The starting design is a 115-residue nanobody that sits against the delta-endotoxin CytB, from fungi of the Dikarya, using its three CDR loops and part of its framework. All structures and binding effects described here are predicted by computer, and none is a laboratory result.

The target, possibly one domain of the full protein: MANQKSTKFDNFSKLPSGLVHTSLEVTKYAGDYLKLEKDKSWYDWKSFKQSLDQYKGDDLTFDKYKEVTIDQHERTVQIMVDQIVKYLVDVLSIALGAAEIKALTATIQATFTTLKEKSSHGWLNFNKSSNGTNSSWEYRIQFAFPNPDIPDYFYALITTIKLEADITDESEWWGLVASSSKNFSAEIKAMELIVKEGFKDPNRK

The starting nanobody: QVQLVESGGALVQPGGSLRLSCAASGFTDRIVAMRWYRQAPGKEREWVAGMLLVVGRISYEDSVKGRFTISRDDARNTVYLQMNSLKPEDTAVYYCNVKSRPNYWGQGTQVTVSS

Residues are numbered sequentially along each chain, not by an antibody scheme. The binder's CDR3 lies along a target loop around Lys56, Gly57 and Asp58. CDR2 meets strand residues including Asp63, Tyr153, Tyr155 and Ile194, while CDR1 reaches Asp58, Thr61 and Tyr153. Each new design is made from, and compared with, the best one so far, called the template.

## Gly50Asp and Ile58Thr

What happens when the binder's CDR2 takes on an acid and a hydroxyl, through Gly50Asp and Ile58Thr? The design underperforms in silico, and the template stays. Neither original residue has a steady contact with the target, and the mutant cannot be placed reliably. An aspartate close to the target's Asp63 might be repelled, but the effects of the two mutations cannot be separated.

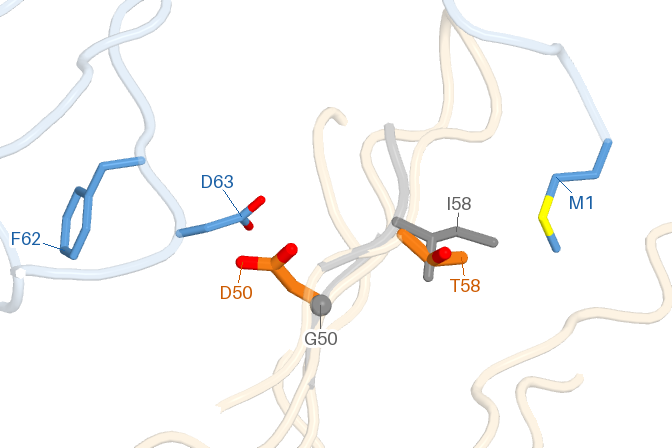
Gly50Asp and Ile58Thr, overlaid on the earlier pose near the target's Met1, Phe62 and Asp63, with old side chains in gray, new ones in orange and target residues in blue. Dashes in these pictures mark polar contacts in a single prediction; the text follows the consensus of the predictions, so the two can differ.

## Val54Arg and Ser100Lys

How does the binder respond to added positive charge, with Val54Arg in CDR2 and Ser100Lys in CDR3? The modelled interface deteriorates, so both are dropped. Val54 rests against the target's Tyr153, and Ser100 only grazes the loop from Lys56 to Asp58. The mutant's position is uncertain. Losing a compact nonpolar contact could be responsible, as could bringing a lysine near the target's Lys56.

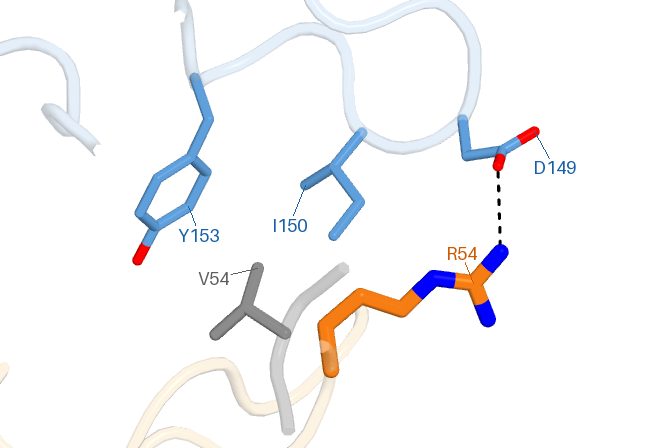
Val54Arg beside the target's Asp149, Ile150 and Tyr153.

## Val55Tyr

What does an aromatic ring do in CDR2, with Val55Tyr? This design underperforms the template in silico and is set aside. Val55 leans on the target's Tyr155, whereas the tyrosine version finds no dependable binding pose. Aromatic rings often pair well, but this one may be too large for the space.

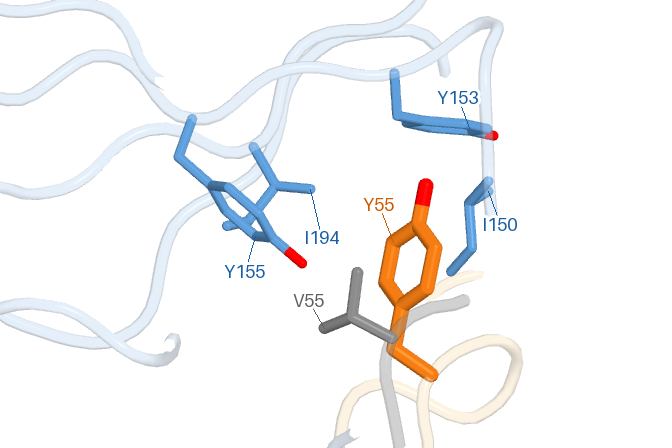
Val55Tyr, overlaid on the earlier pose, with the target's Ile150, Tyr153, Tyr155 and Ile194.

## Gly50Pro

How does Gly50Pro, at the base of CDR2, change things? The modelled interface gets worse, and glycine stays. Gly50 has no lasting hold on the target, and the proline design cannot be positioned with confidence, so contacts offer no explanation. Proline adds bulk and removes a backbone hydrogen-bond donor, which may disturb the strand supporting the loop.

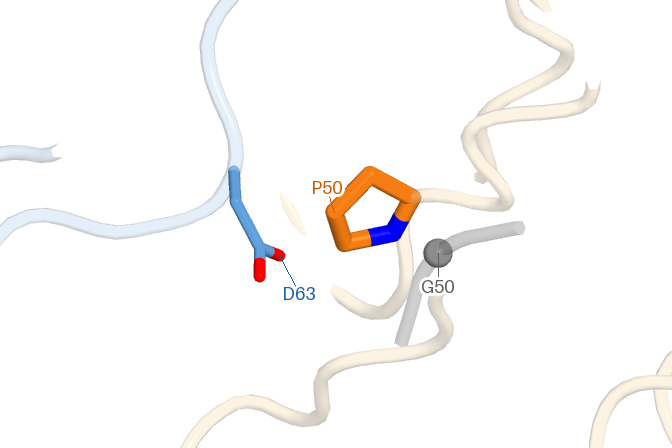
Gly50Pro near the target's Asp63.

## Val55Pro

And what of proline within the same loop, as Val55Pro? It too underperforms in silico and is discarded. Where valine meets the target's Tyr155, the mutant gives no trustworthy arrangement. With both tyrosine and proline faring worse, the position seems to suit a modest nonpolar side chain that leaves the loop's shape intact.

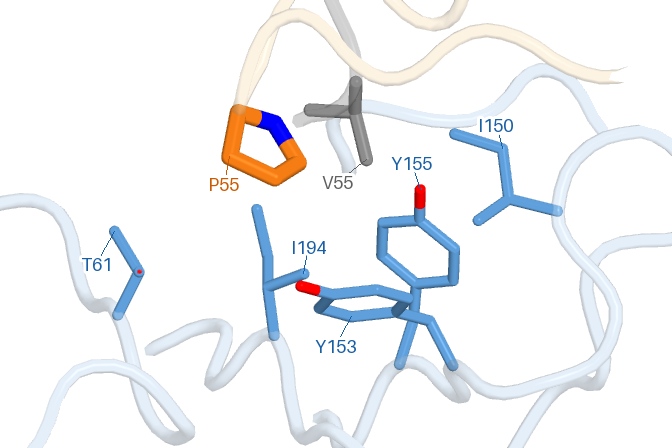
Val55Pro with the target's Thr61, Ile150, Tyr153, Tyr155 and Ile194.

## Pro102Glu

What follows from putting an acid into CDR3 with Pro102Glu? The modelled interface improves greatly, and this design becomes the template. Pro102 simply lies against the target's Lys56; glutamate keeps that contact and adds a salt bridge. Next door, the binder's Arg101 gives up its packing on Asp58 and forms a backbone-to-backbone hydrogen bond with the target's Gly57. The gain probably comes from matching the lysine's charge, perhaps helped by a backbone freed from proline's ring.

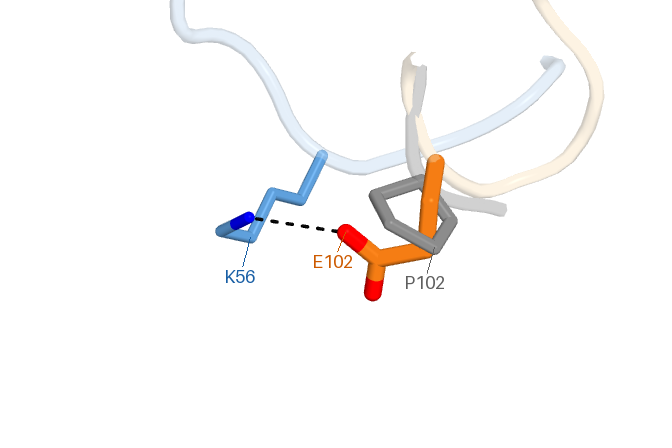
Pro102Glu beside the target's Lys56.

## Leu52Arg

How does a long, basic side chain fare in CDR2, with Leu52Arg? The design underperforms in silico, so leucine remains. Leu52 packs against the target's Asp63 and Ile194. Arginine keeps these contacts, reaches Thr61 and forms salt bridges with Asp63 and Glu192. Elsewhere in the binder, Val32 gains contact with Thr61 while Arg35 loses its hydrogen bond to it. The new salt bridges may not repay the cost of taking a charge out of water and setting it beside the nonpolar Ile194.

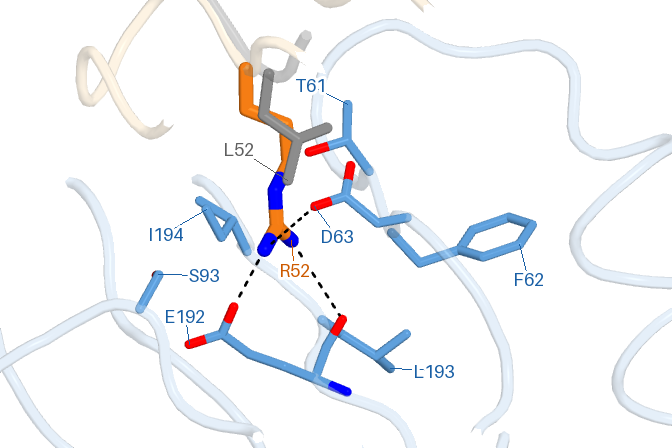
Leu52Arg among target residues including Thr61, Asp63, Glu192 and Ile194.

## Gly50Lys

What does Gly50Lys do, placing a base near the target's Asp63? The modelled interface deteriorates sharply, and the mutation is rejected. Gly50 only brushes Asp63 in the current template, and the lysine design has no reliable pose. Acid, proline and base have now all appeared here in poorer designs, the acid alongside another mutation. That suggests a lack of room more than a charge preference.

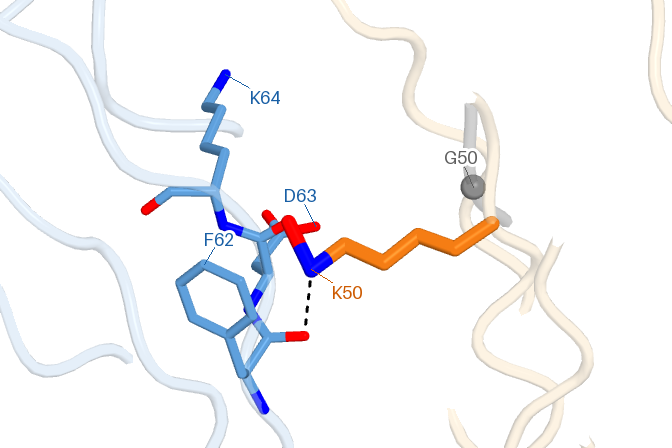
Gly50Lys near the target's Phe62, Asp63 and Lys64.

## Arg30Gln

What is the effect of removing a charge from CDR1 with Arg30Gln? The design performs about the same in silico, and the template is kept. Arg30 forms a salt bridge with the target's Asp58 and a hydrogen bond with Tyr153, but also sits near the like-charged Lys196. Glutamine merely skims Asp58. The lost attraction and the relieved repulsion may roughly cancel.

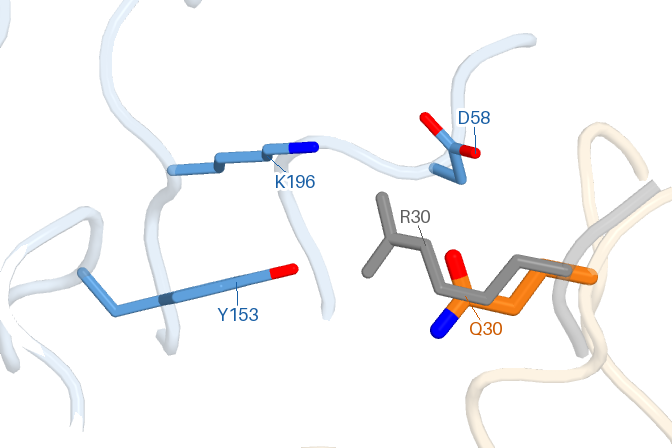
Arg30Gln with the target's Asp58, Tyr153 and Lys196.

## Val32Ile and Asn103Ala

What comes of pairing Val32Ile in CDR1 with Asn103Ala in CDR3? The modelled interface holds roughly level, and neither is carried forward. Isoleucine extends valine's packing from the target's Asp58 to Thr61. Alanine gives up asparagine's hydrogen bond to the backbone of Asp53, and the binder's Arg30 loses its salt bridge with Asp58. Gains and losses could be offsetting each other, or each could be unimportant.

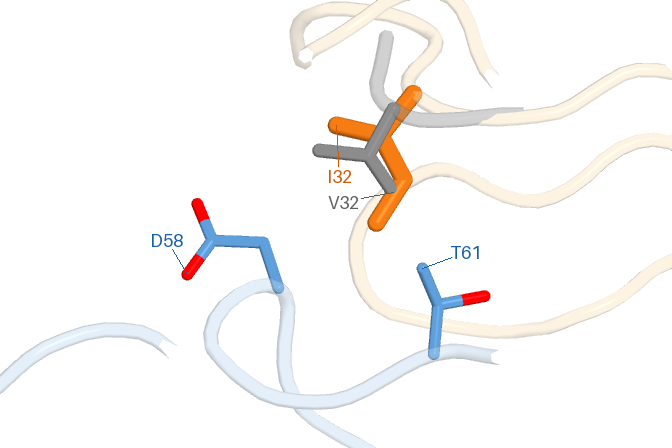
Val32Ile beside the target's Asp58 and Thr61.

## Leu52Ile

How much does moving a side chain's branch point matter, as in Leu52Ile? This design outperforms the template by a wide margin in silico and replaces it. Like leucine, isoleucine packs on the target's Asp63 and Ile194, and it also reaches Thr61.

Other binder residues adjust: Val32 meets Thr61, Val55 shifts from Tyr155 to Tyr153, and framework Asp62 forms a salt bridge with the target's Lys66, while Arg30 loses its hydrogen bond to Tyr153. Arginine at position 52 also reaches Thr61, so that contact alone cannot explain the gain. More likely, an uncharged side chain branched close to the backbone seats the binder better on these strands.

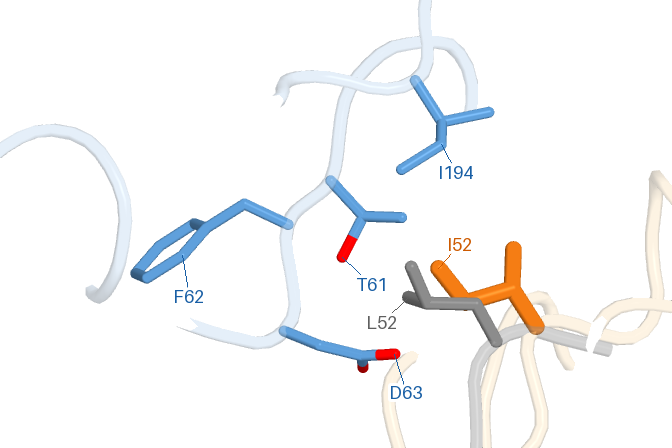
Leu52Ile with the target's Thr61, Phe62, Asp63 and Ile194.

## Arg57Val and Ser100Thr

What results from combining Arg57Val in CDR2 with Ser100Thr in CDR3? The modelled interface improves, and the new template carries both. Arg57 packs on the target's Ser93 and Tyr155 and pairs with Glu192; valine retains only the Ser93 contact. Threonine, like serine, makes just glancing contact with Gly57 and Asp58. These contacts do not explain the gain, and neither mutation can claim it alone, but the salt bridge to Glu192 appears dispensable.

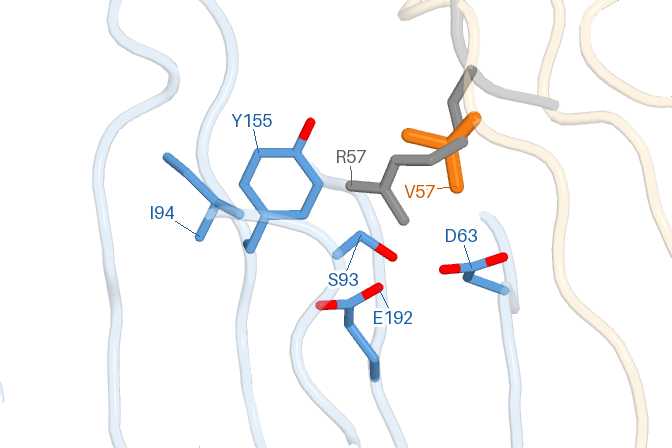
Arg57Val with the target's Asp63, Ser93, Ile94, Tyr155 and Glu192.

## Arg35Lys

What changes when one base replaces another in CDR1, with Arg35Lys? In silico the design is about on a par with the template, which stays. Both side chains pack against the target's Phe62 and hydrogen-bond to its backbone, but only arginine also bonds to Thr61. That extra bond seems to contribute little.

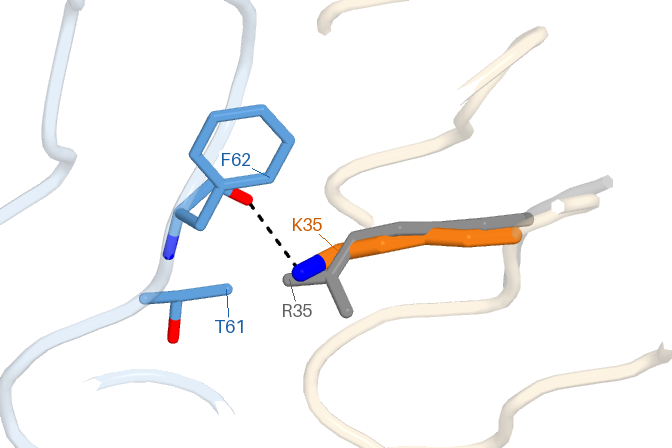
Arg35Lys beside the target's Thr61 and Phe62.

## Ala33Phe

How does CDR1 take a large ring, with Ala33Phe? The design underperforms badly in silico, and alanine is retained. Phenylalanine hardly meets the target's Thr61, just as alanine hardly does. Meanwhile the binder's Arg35 stops packing on Phe62, and framework Glu44 loses both its packing and its salt bridge with the target's Lys46. The added bulk probably shifts the binder without providing a useful contact of its own.

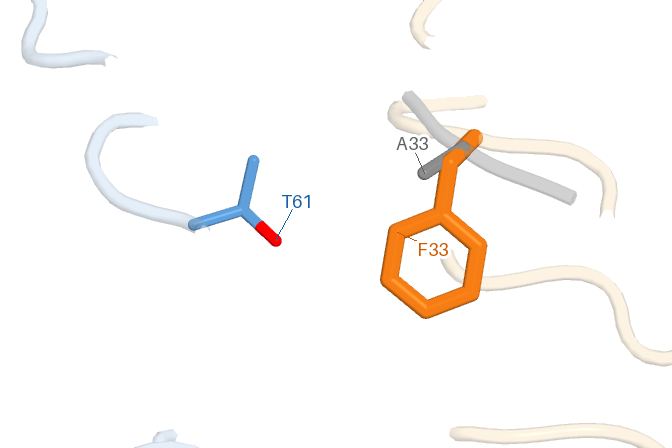
Ala33Phe near the target's Thr61.

## Ser59Trp

What happens when a small hydroxyl in CDR2 gives way to an indole, through Ser59Trp? The modelled interface deteriorates greatly, so serine stays. Ser59 hydrogen-bonds to the target's Asp63 and packs on Lys64. Tryptophan packs on both, with a hydrogen bond to Asp63's backbone. Farther off, the binder's Glu44 and Asp62 lose their packing on the target's Lys46 and Lys66, respectively. The larger side chain may be levering the framework away.

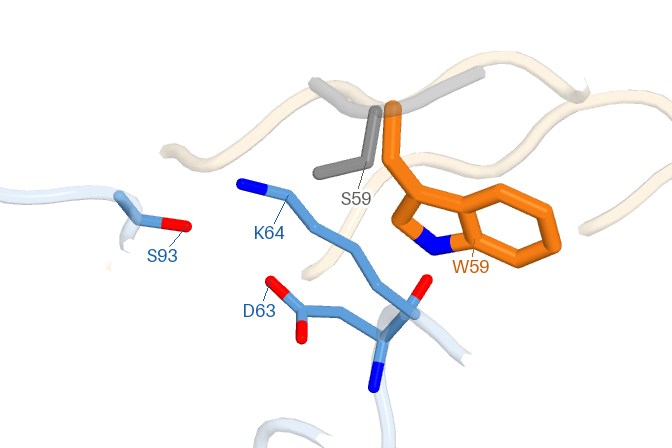
Ser59Trp with the target's Asp63, Lys64 and Ser93.

## What the target favors

The best design overall carries Leu52Ile, Arg57Val, Ser100Thr and Pro102Glu. It far outperforms the starting nanobody in silico, and its interface is predicted with confidence.

Its sequence: QVQLVESGGALVQPGGSLRLSCAASGFTDRIVAMRWYRQAPGKEREWVAGMILVVGVISYEDSVKGRFTISRDDARNTVYLQMNSLKPEDTAVYYCNVKTRENYWGQGTQVTVSS

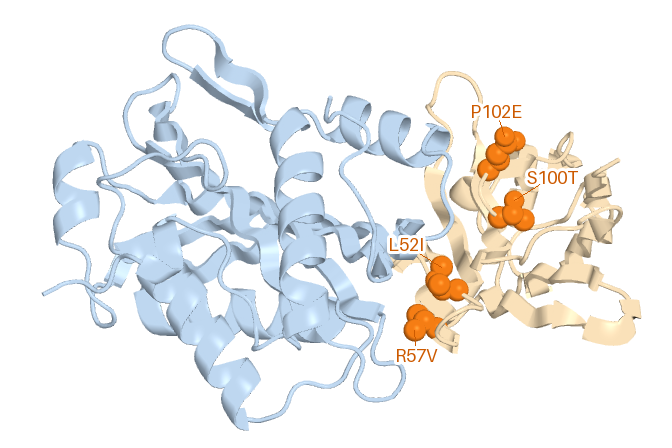
The final complex, with the target in pale blue, the binder in pale orange and the side chains that differ from the start as orange spheres.

The predictions favor an acid at binder position 102, facing the target's Lys56, and isoleucine at 52, against Thr61, Asp63 and Ile194. Compact nonpolar residues at 54 and 55 suit the patch formed by the target's Ile150, Tyr153 and Ile194. A small hydroxyl at 59 suits Asp63, and either arginine or lysine at 35 serves against Phe62. Valine at 57 and threonine at 100 are favored as a pair, while position 30 accepts a neutral glutamine.

In the model, the binder's Lys99, Arg101 and Asn103 also hydrogen-bond to the target's backbone between Asp53 and Gly57, and framework Glu44 and Asp62 pair with its Lys46 and Lys66, though no mutation tests these residues individually.

The predictions argue against replacing the binder's Gly50, putting large rings at 33, 55 or 59, using proline at 55, or placing arginine at 52 to reach nearby acids. Overall, they favor a close fit of modest side chains over the target's strands, with acids meeting the lysines around them.